# Tuning a minibinder against a RidA family protein

The target is a RidA family protein from Pseudomonadota.

Target sequence: MFEGYRAAFETYGFSPAVKSGGFLFISGQVGARPDGSAPDNVADQTEWALKRVAELLRIAGLDLSDLVDVTSYHVDIENTLADFMEVKQRFIKSPFPAWSIIGISGLSLPELKVEIRAVAKLRD

Starting binder: GIQVIQALSNEEAEKIAKALEKNPDDPDALKELKKYFPELDENSEIPVTKDEDGYYSIYVIINRD

Here is the predicted structure of the unmutated complex.
Amino acid sequence: MFEGYRAAFETYGFSPAVKSGGFLFISGQVGARPDGSAPDNVADQTEWALKRVAELLRIAGLDLSDLVDVTSYHVDIENTLADFMEVKQRFIKSPFPAWSIIGISGLSLPELKVEIRAVAKLRD
Amino acid sequence: GIQVIQALSNEEAEKIAKALEKNPDDPDALKELKKYFPELDENSEIPVTKDEDGYYSIYVIINRD
């Protein structure tokens, strides 16, 4: 039986997002479907991760244009970055947030290739 | 102040979400949701969403301060 977000953050001890100090801090969103499975390609994983970021923004009354600082983490970056960038350009439009792109050895599950952590500015 | 956004995205979330869509004050739905989020109070917001693939998420916005 699949437990969703509640079971996941109870296991790891984090909140999906936190509003504080005029900002929304969005915990790293991975490229998994809601059932916990991961697509076998980076493009689909990227789309899921960005849709989750966008959903948390929407819940906070924001959208992707409110992003100010983003870090993305990439397993096997030499072979995955191009597909990630093709999807990113469909979601993230000018003017762009600050962004760091970081290669890593692994994520919380071996099939995961991308994780996106973000900060947005709350609207007045 | 600090607000925390929590989420429930499981098969129980779909049942609760549909009940709250029909009646936002559905007492059985709210009682079930409170089992997952005992910290809910009168000031808590409970956005409900359905994504493109039919998965439901229930969000709660909780004050910590």

Every structure here is modeled, so each effect on binding is a prediction rather than a measurement.

## Mutant 1: Q3E, Y55F

Binder Gln3, on strand 1, pairs backbones with target Lys19, while binder Tyr55 rests on target Pro34. Binding-wise, this mutant is predicted to be about unchanged, so the starting binder remains the parent sequence. Glu3 adds a salt bridge to Lys19 and Phe55 keeps Pro34, but binder Thr49 loses its hydrogen bond to target Glu55, perhaps offsetting any gain.

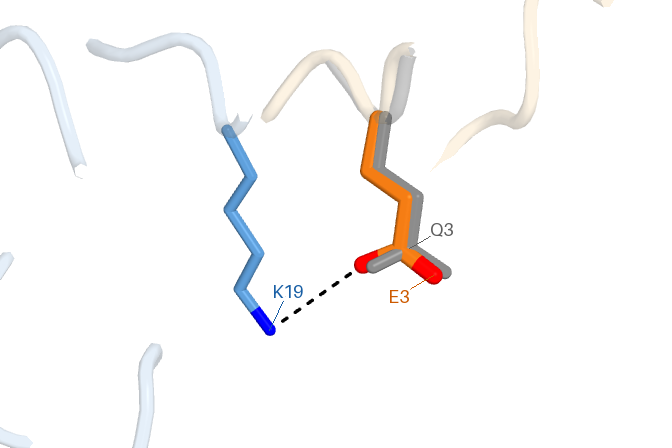
Q3E beside target Lys19, with the old side chain gray, the new one orange and the target blue. The close-ups each come from a single predicted structure, whose polar contacts are dashed; the text follows the consensus of the predictions, so the two can differ.

## Mutant 2: G1S, I2T

Binder Gly1 and Ile2 only graze the target strand around Lys19 and Ser20. The mutant shows improved predicted binding and becomes the parent sequence. Ser1 stays peripheral, but Thr2 nestles against Ser20 and hydrogen-bonds to it, the likelier source of the gain.

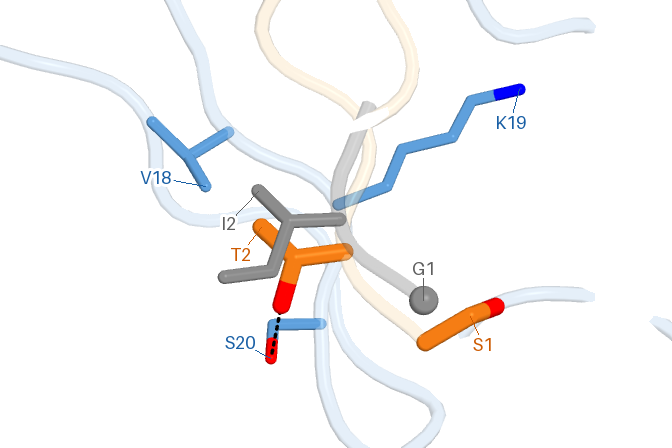
I2T and G1S near target Val18, Lys19 and Ser20.

## Mutant 3: A7Q, Y59F

Binder Ala7 touches target Phe9. Binder Tyr59 lies on the target helix at Glu55, Leu56 and Ile59, hydrogen-bonding to Glu55. The prediction: no real change in binding, and neither swap is kept. Gln7 makes only glancing contacts. Phe59 covers the same three residues, suggesting that the ring matters more than its hydroxyl.

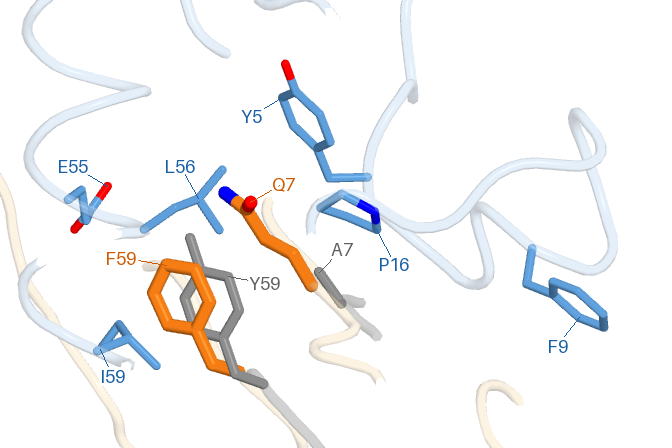
Y59F and A7Q with target Phe9, Glu55, Leu56 and Ile59.

## Mutant 4: T2I, Q3E, L8F

The binder's Thr2 and Gln3 hold target Ser20 and Lys19, and its Leu8 brushes target Arg6. The binding outlook is likely strongly negative, so the parent sequence stays. The mutant cannot be placed reliably, leaving the cause unclear, though isoleucine lacks Thr2's hydrogen-bonding hydroxyl.

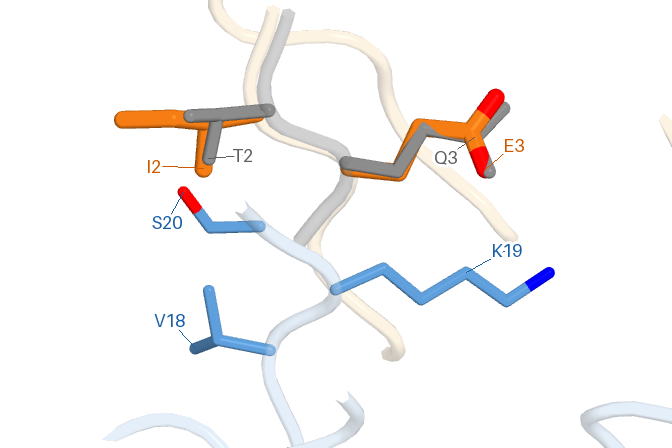
Q3E and T2I near target Val18, Lys19 and Ser20.

## Mutant 5: S9E, P47T

Binder Ser9, in a loop, touches target Arg6, and binder Pro47, on strand 2, meets target Ile59. Affinity is estimated to be higher than the parent sequence's, and both swaps carry forward. Thr47 keeps Ile59, while Glu9 leans on target Tyr5 and forms a salt bridge with target Arg52. That charge pair plausibly helps, and threonine may also suit a strand better than proline.

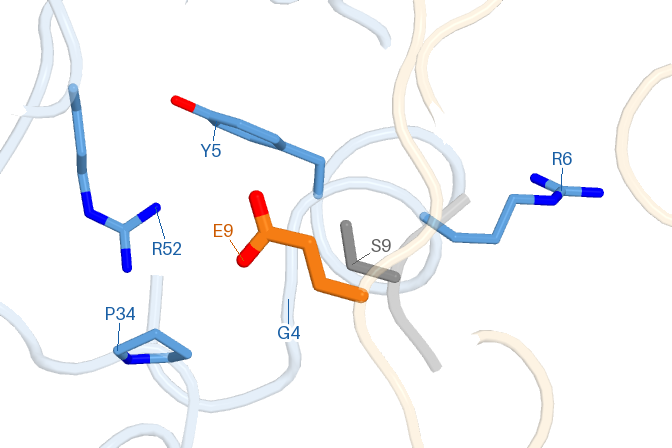
S9E with target Tyr5, Arg6 and Arg52.

## Mutant 6: E9K, Y36F, F37V

Binder Glu9 pairs with target Arg52, while binder Tyr36 and Phe37 lie against target Arg6. Binding is predicted to be impaired, and the swaps are dropped. The binder shifts position, with Lys9 meeting target Gly36 and the other two sites leaving Arg6. Reversing the charge that faces Arg52 probably contributes.

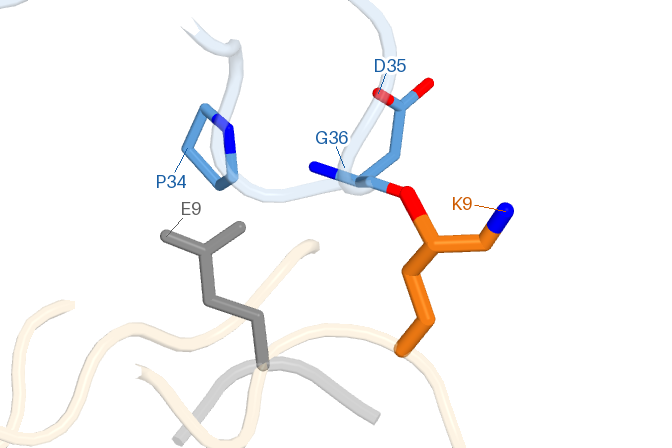
E9K near target Pro34, Asp35 and Gly36, with the old binder overlaid on the new pose.

## Mutant 7: N10G, E11A, R64L

Binder Asn10, Glu11 and Arg64 have no lasting contact with the target. The mutant shows improved binding in the model and becomes the parent sequence. Gly10 merely skims target Pro34, but binder Glu9 now rests on it. Binder Tyr55 reaches target Trp48, and binder Gln3 gains a hydrogen bond to target Lys19. The benefit looks indirect, perhaps through a more pliable loop.

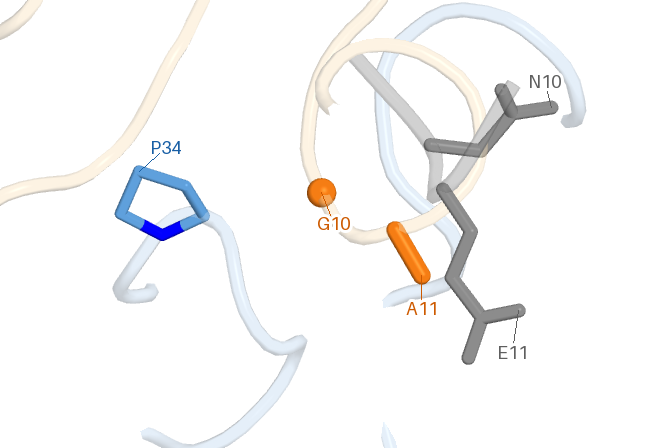
N10G and E11A with target Pro34.

## Mutant 8: T2Y, I5F, I61L

Binder Thr2 hydrogen-bonds to target Ser20. Binder Ile5 fits among target Ala17, Ile59 and Ala60, with binder Ile61 also on Ile59. The prediction: a worse binder, which is set aside. Leu61 keeps its contact and Phe5 additionally reaches target Lys19 and Leu24, but Tyr2 loses the hydrogen bond and binder Gln3 no longer lies snugly against Lys19. The larger rings may disturb the strand's fit.

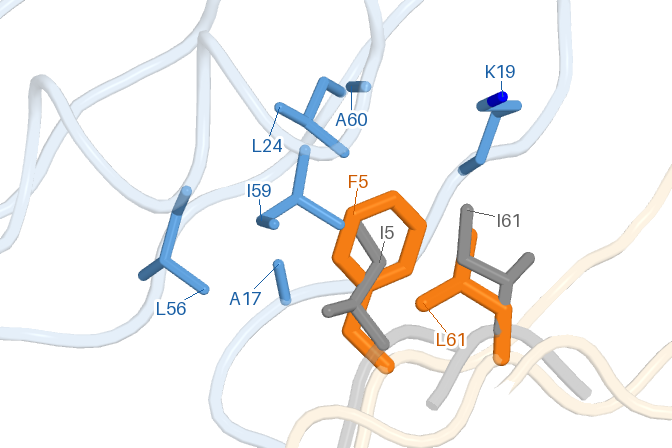
I5F and I61L with target Ala17, Leu24, Ile59 and Ala60.

## Mutant 9: I5M, E9L, Y59R

Binder Ile5, Glu9 and Tyr59 engage target Ala17, Arg52 and the helix around Leu56, respectively. The predicted binding outlook is sharply negative, and nothing is kept. The binder sits differently: Arg59 stays on the helix, but Met5 disengages and Leu9 cannot form a salt bridge. Losing two anchors together likely explains the drop.

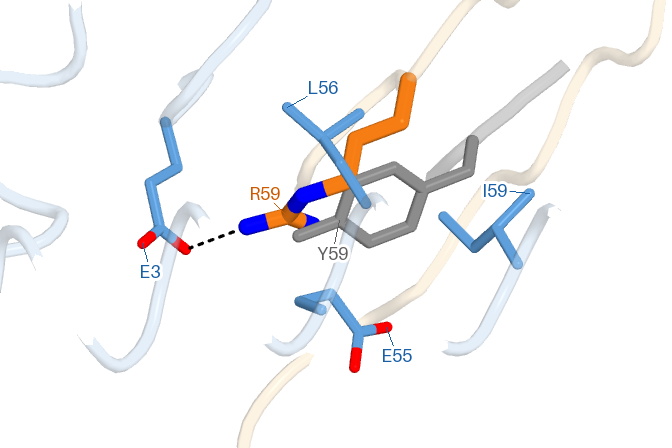
Y59R with target Glu55, Leu56 and Ile59.

## Mutant 10: E12D, Y36I, T49S

Binder Glu12 forms a salt bridge with target Arg6, which binder Tyr36 also touches. Binder Thr49 grazes target Glu55 and Arg58. Estimated affinity is close to that of the parent sequence, which stays. Ile36 keeps Arg6, the shorter Asp12 loses it, and Ser49 hydrogen-bonds to Glu55, so gains and losses may cancel.

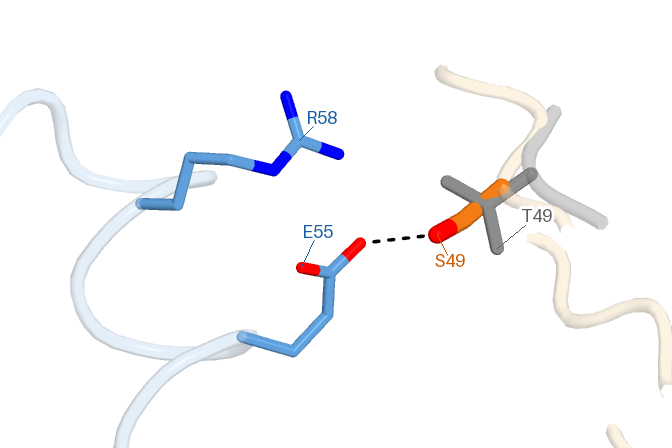
T49S with target Glu55 and Arg58.

## Mutant 11: Q6Y, T49W, I61R

The binder's Gln6 hydrogen-bonds to target Ser15, its Thr49 skims target Glu55, and its Ile61 touches target Ile59. Binding-wise, the mutant is predicted to be severely impaired, and it is discarded. Trp49 settles on target Lys51 and Glu55, but Tyr6 loses Ser15, and Arg61 brings a positive charge near target Lys19. Repulsion and the lost hydrogen bond are plausible culprits.

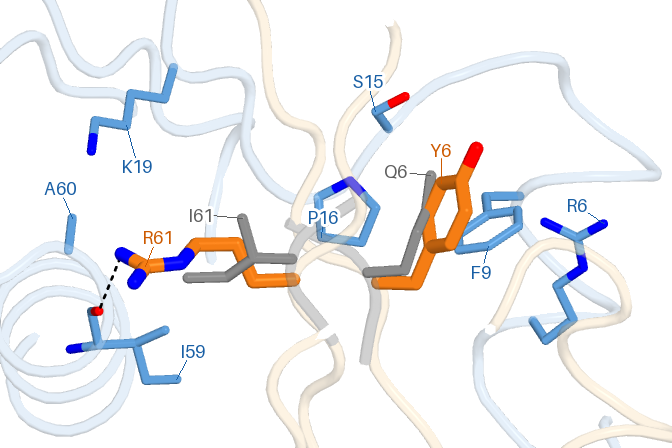
Q6Y and I61R with target Phe9, Ser15, Lys19 and Ile59.

## Mutant 12: Q3E, A7V, S57F

Binder Gln3 and Ala7 contact target Lys19 and Tyr5, respectively, while binder Ser57, on strand 3, has no stable partner. The mutant shows improved computed binding and becomes the parent sequence. Glu3 forms a salt bridge with Lys19, and Val7 and Phe57 cover target Pro16 and Pro34, although binder Thr2 loses its hold on target Ser20. Since Q3E brings no net gain in mutant 1, the hydrophobic contacts may matter more, but no swap is tested alone.

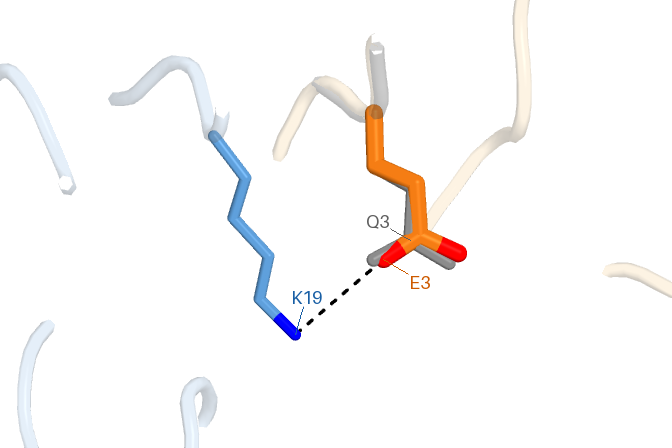
Q3E beside target Lys19.

## Mutant 13: T2W, T49W, Y55L

Binder Thr2 and Thr49 sit at the interface's fringe, while binder Tyr55 touches target Pro34 and Trp48 and hydrogen-bonds to target Asp35. The prediction: a much worse binder, so the parent sequence stands. Trp2 and Trp49 reach target Val18 and Arg58, and Leu55 keeps the packing without the hydrogen bond. Phe55 also lacks a hydroxyl yet is tolerated in mutant 1, so the missing ring or the bulky tryptophans seem likelier causes.

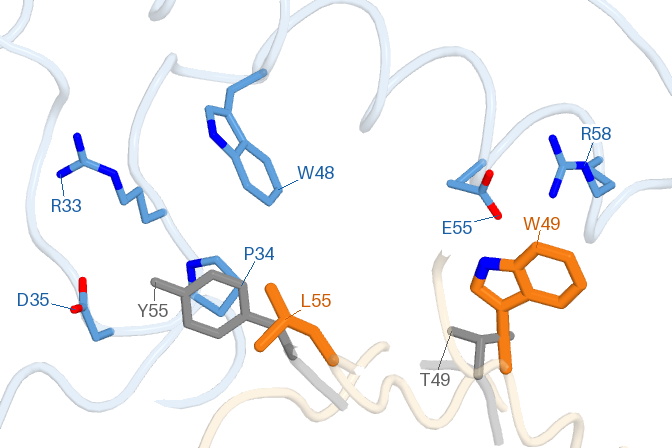
Y55L and T49W with target Pro34, Asp35, Trp48 and Arg58.

## Mutant 14: E3Q, E9D, Y59K

Binder Glu3 and Glu9 pair with target Lys19 and Arg52, and binder Tyr59 covers the target helix. The modeled binding outlook is strongly negative, and the swaps are dropped. No dependable arrangement emerges, so contacts cannot tell us whether the lost charge, shorter acid or missing ring matters most.

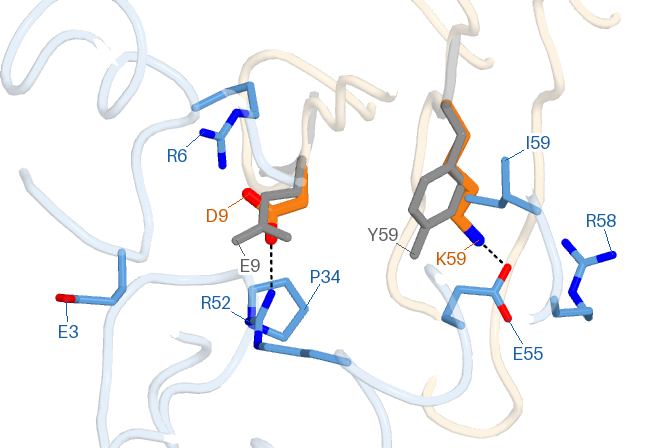
E9D and Y59K with target Arg52, Glu55 and Ile59.

## Mutant 15: I5W, E9Y

Binder Ile5 sits among target Ala17, Ile59 and Ala60, while binder Glu9 contacts target Pro34 and Arg52. Affinity is estimated to be far below that of the parent sequence, which is retained. The binder's placement is uncertain, but tryptophan may be too large for this site, and tyrosine cannot replace a salt bridge.

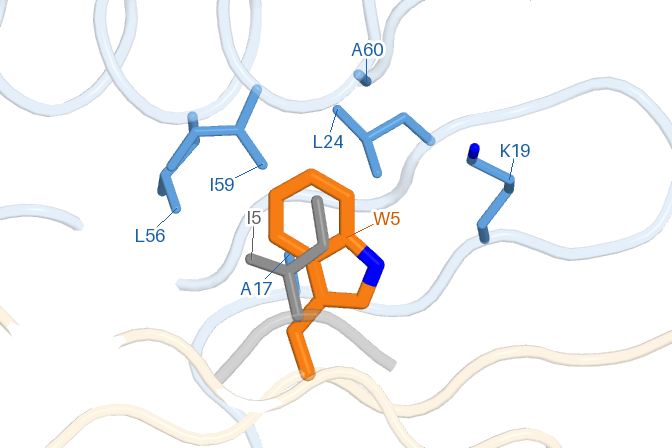
I5W with target Ala17, Ile59 and Ala60.

## Mutant 16: L8M, Y59I

Binder Leu8 has no consistent partner, while binder Tyr59 spans target Glu55, Leu56 and Ile59. Binding is predicted to be greatly impaired, so neither swap stays. Met8 finds target Tyr5, but the new isoleucine reaches only target Ile59, which binder Thr47 now misses. Given mutant 3's tolerance of phenylalanine, this helix probably favors a broad aromatic ring.

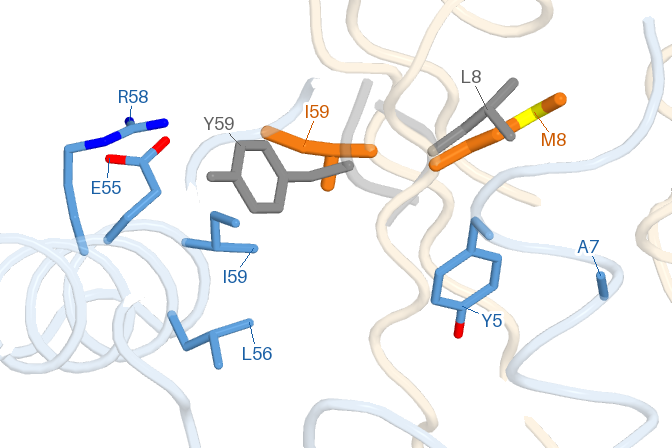
Y59I and L8M with target Tyr5, Glu55, Leu56 and Ile59.

## Mutant 17: E3W, V7I, E9R

Binder Glu3 and Glu9 form salt bridges with target Lys19 and Arg52, and binder Val7 rests on target Pro16. The mutant shows greatly reduced predicted binding and is set aside. Trp3 preserves the backbone pairing, Ile7 adds target Tyr5, and Arg9 hydrogen-bonds to target Pro34's backbone. Both salt bridges vanish, however, which likely outweighs these contacts.

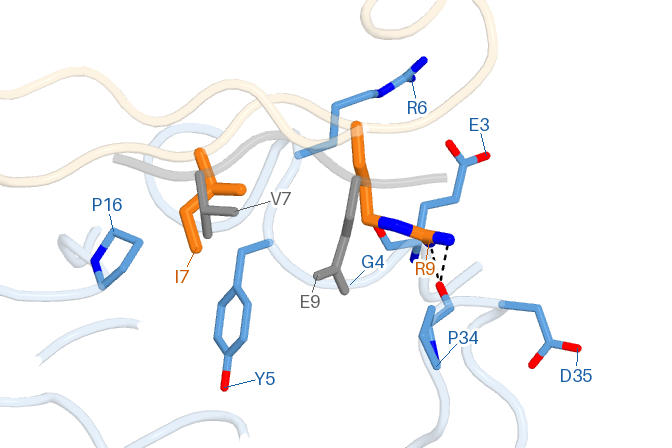
E9R and V7I with target Tyr5, Pro16 and Pro34.

## Mutant 18: E9W, F37Y, Y55L

The binder's Glu9 pairs with target Arg52, its Phe37 touches target Phe9, and its Tyr55 engages target Pro34, Asp35 and Trp48. The prediction: a weaker binder, leaving the parent sequence in place. Trp9 trades the salt bridge for contact with target Tyr5, Tyr37 disengages, and Leu55 keeps only Pro34. These losses probably add up.

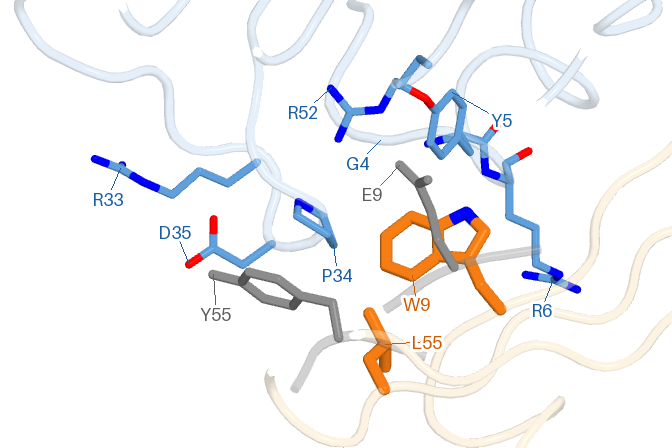
E9W and Y55L with target Tyr5, Pro34, Asp35 and Arg52.

## Mutant 19: T2H, G10E, Y36M

Binder Thr2, Gly10 and Tyr36 lightly brush the target around Lys19, Pro34 and Glu10, respectively. The predicted binding outlook is negative, and the swaps are not kept. His2 and Met36 stay marginal, while the binder's new glutamate meets target Phe2, Gly4, Pro34 and Asp35. An acid beside Asp35, or the loss of glycine's flexibility, may be the cost.

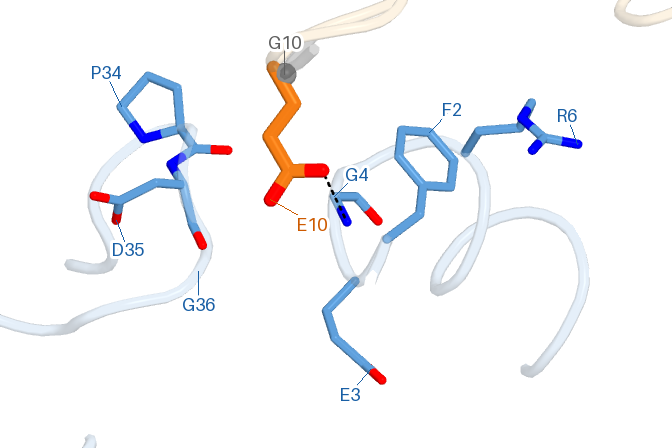
G10E with target Phe2, Gly4, Pro34 and Asp35.

## What this target wants

Mutant 12 is the best design overall, predicted to bind far better than the start. It carries G1S, I2T, Q3E, A7V, S9E, N10G, E11A, P47T, S57F and R64L.

Final sequence: STEVIQVLEGAEAEKIAKALEKNPDDPDALKELKKYFPELDENSEITVTKDEDGYYFIYVIINLD

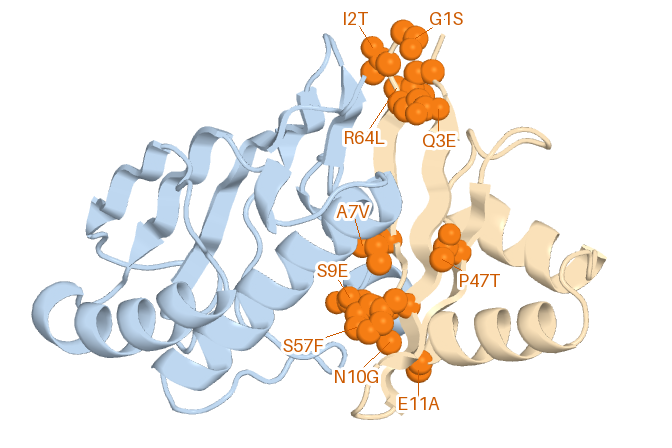
The final complex, with the target pale blue, the binder pale orange and side chains that differ from the start as orange spheres.

The final interface is modeled with confidence, though grouped swaps make each position's preference an inference. The predictions favor a binder strand that pairs backbones with target Lys19 and Ala17 through positions 3 and 5. Along it, they favor a medium-sized hydrophobic Ile5, a hydrogen-bonding Gln6 for target Ser15, and a compact Val7 on target Pro16. Glutamate suits binder position 9, opposite target Arg52, and less decisively position 3, opposite Lys19.

On strand 3, the predictions favor aromatics: binder Tyr55 and Phe57 around target Pro34, and tyrosine or phenylalanine at binder position 59 across target Glu55, Leu56 and Ile59. Uncharged binder Thr47 and Ile61 complete that helix patch.

The changes to avoid in the binder are those that accompany weaker predicted binding: large rings at position 5, tryptophan at 49, non-aromatic residues at 55 or 59, arginine at 61, glutamate in place of Gly10, and every tested replacement of Glu9.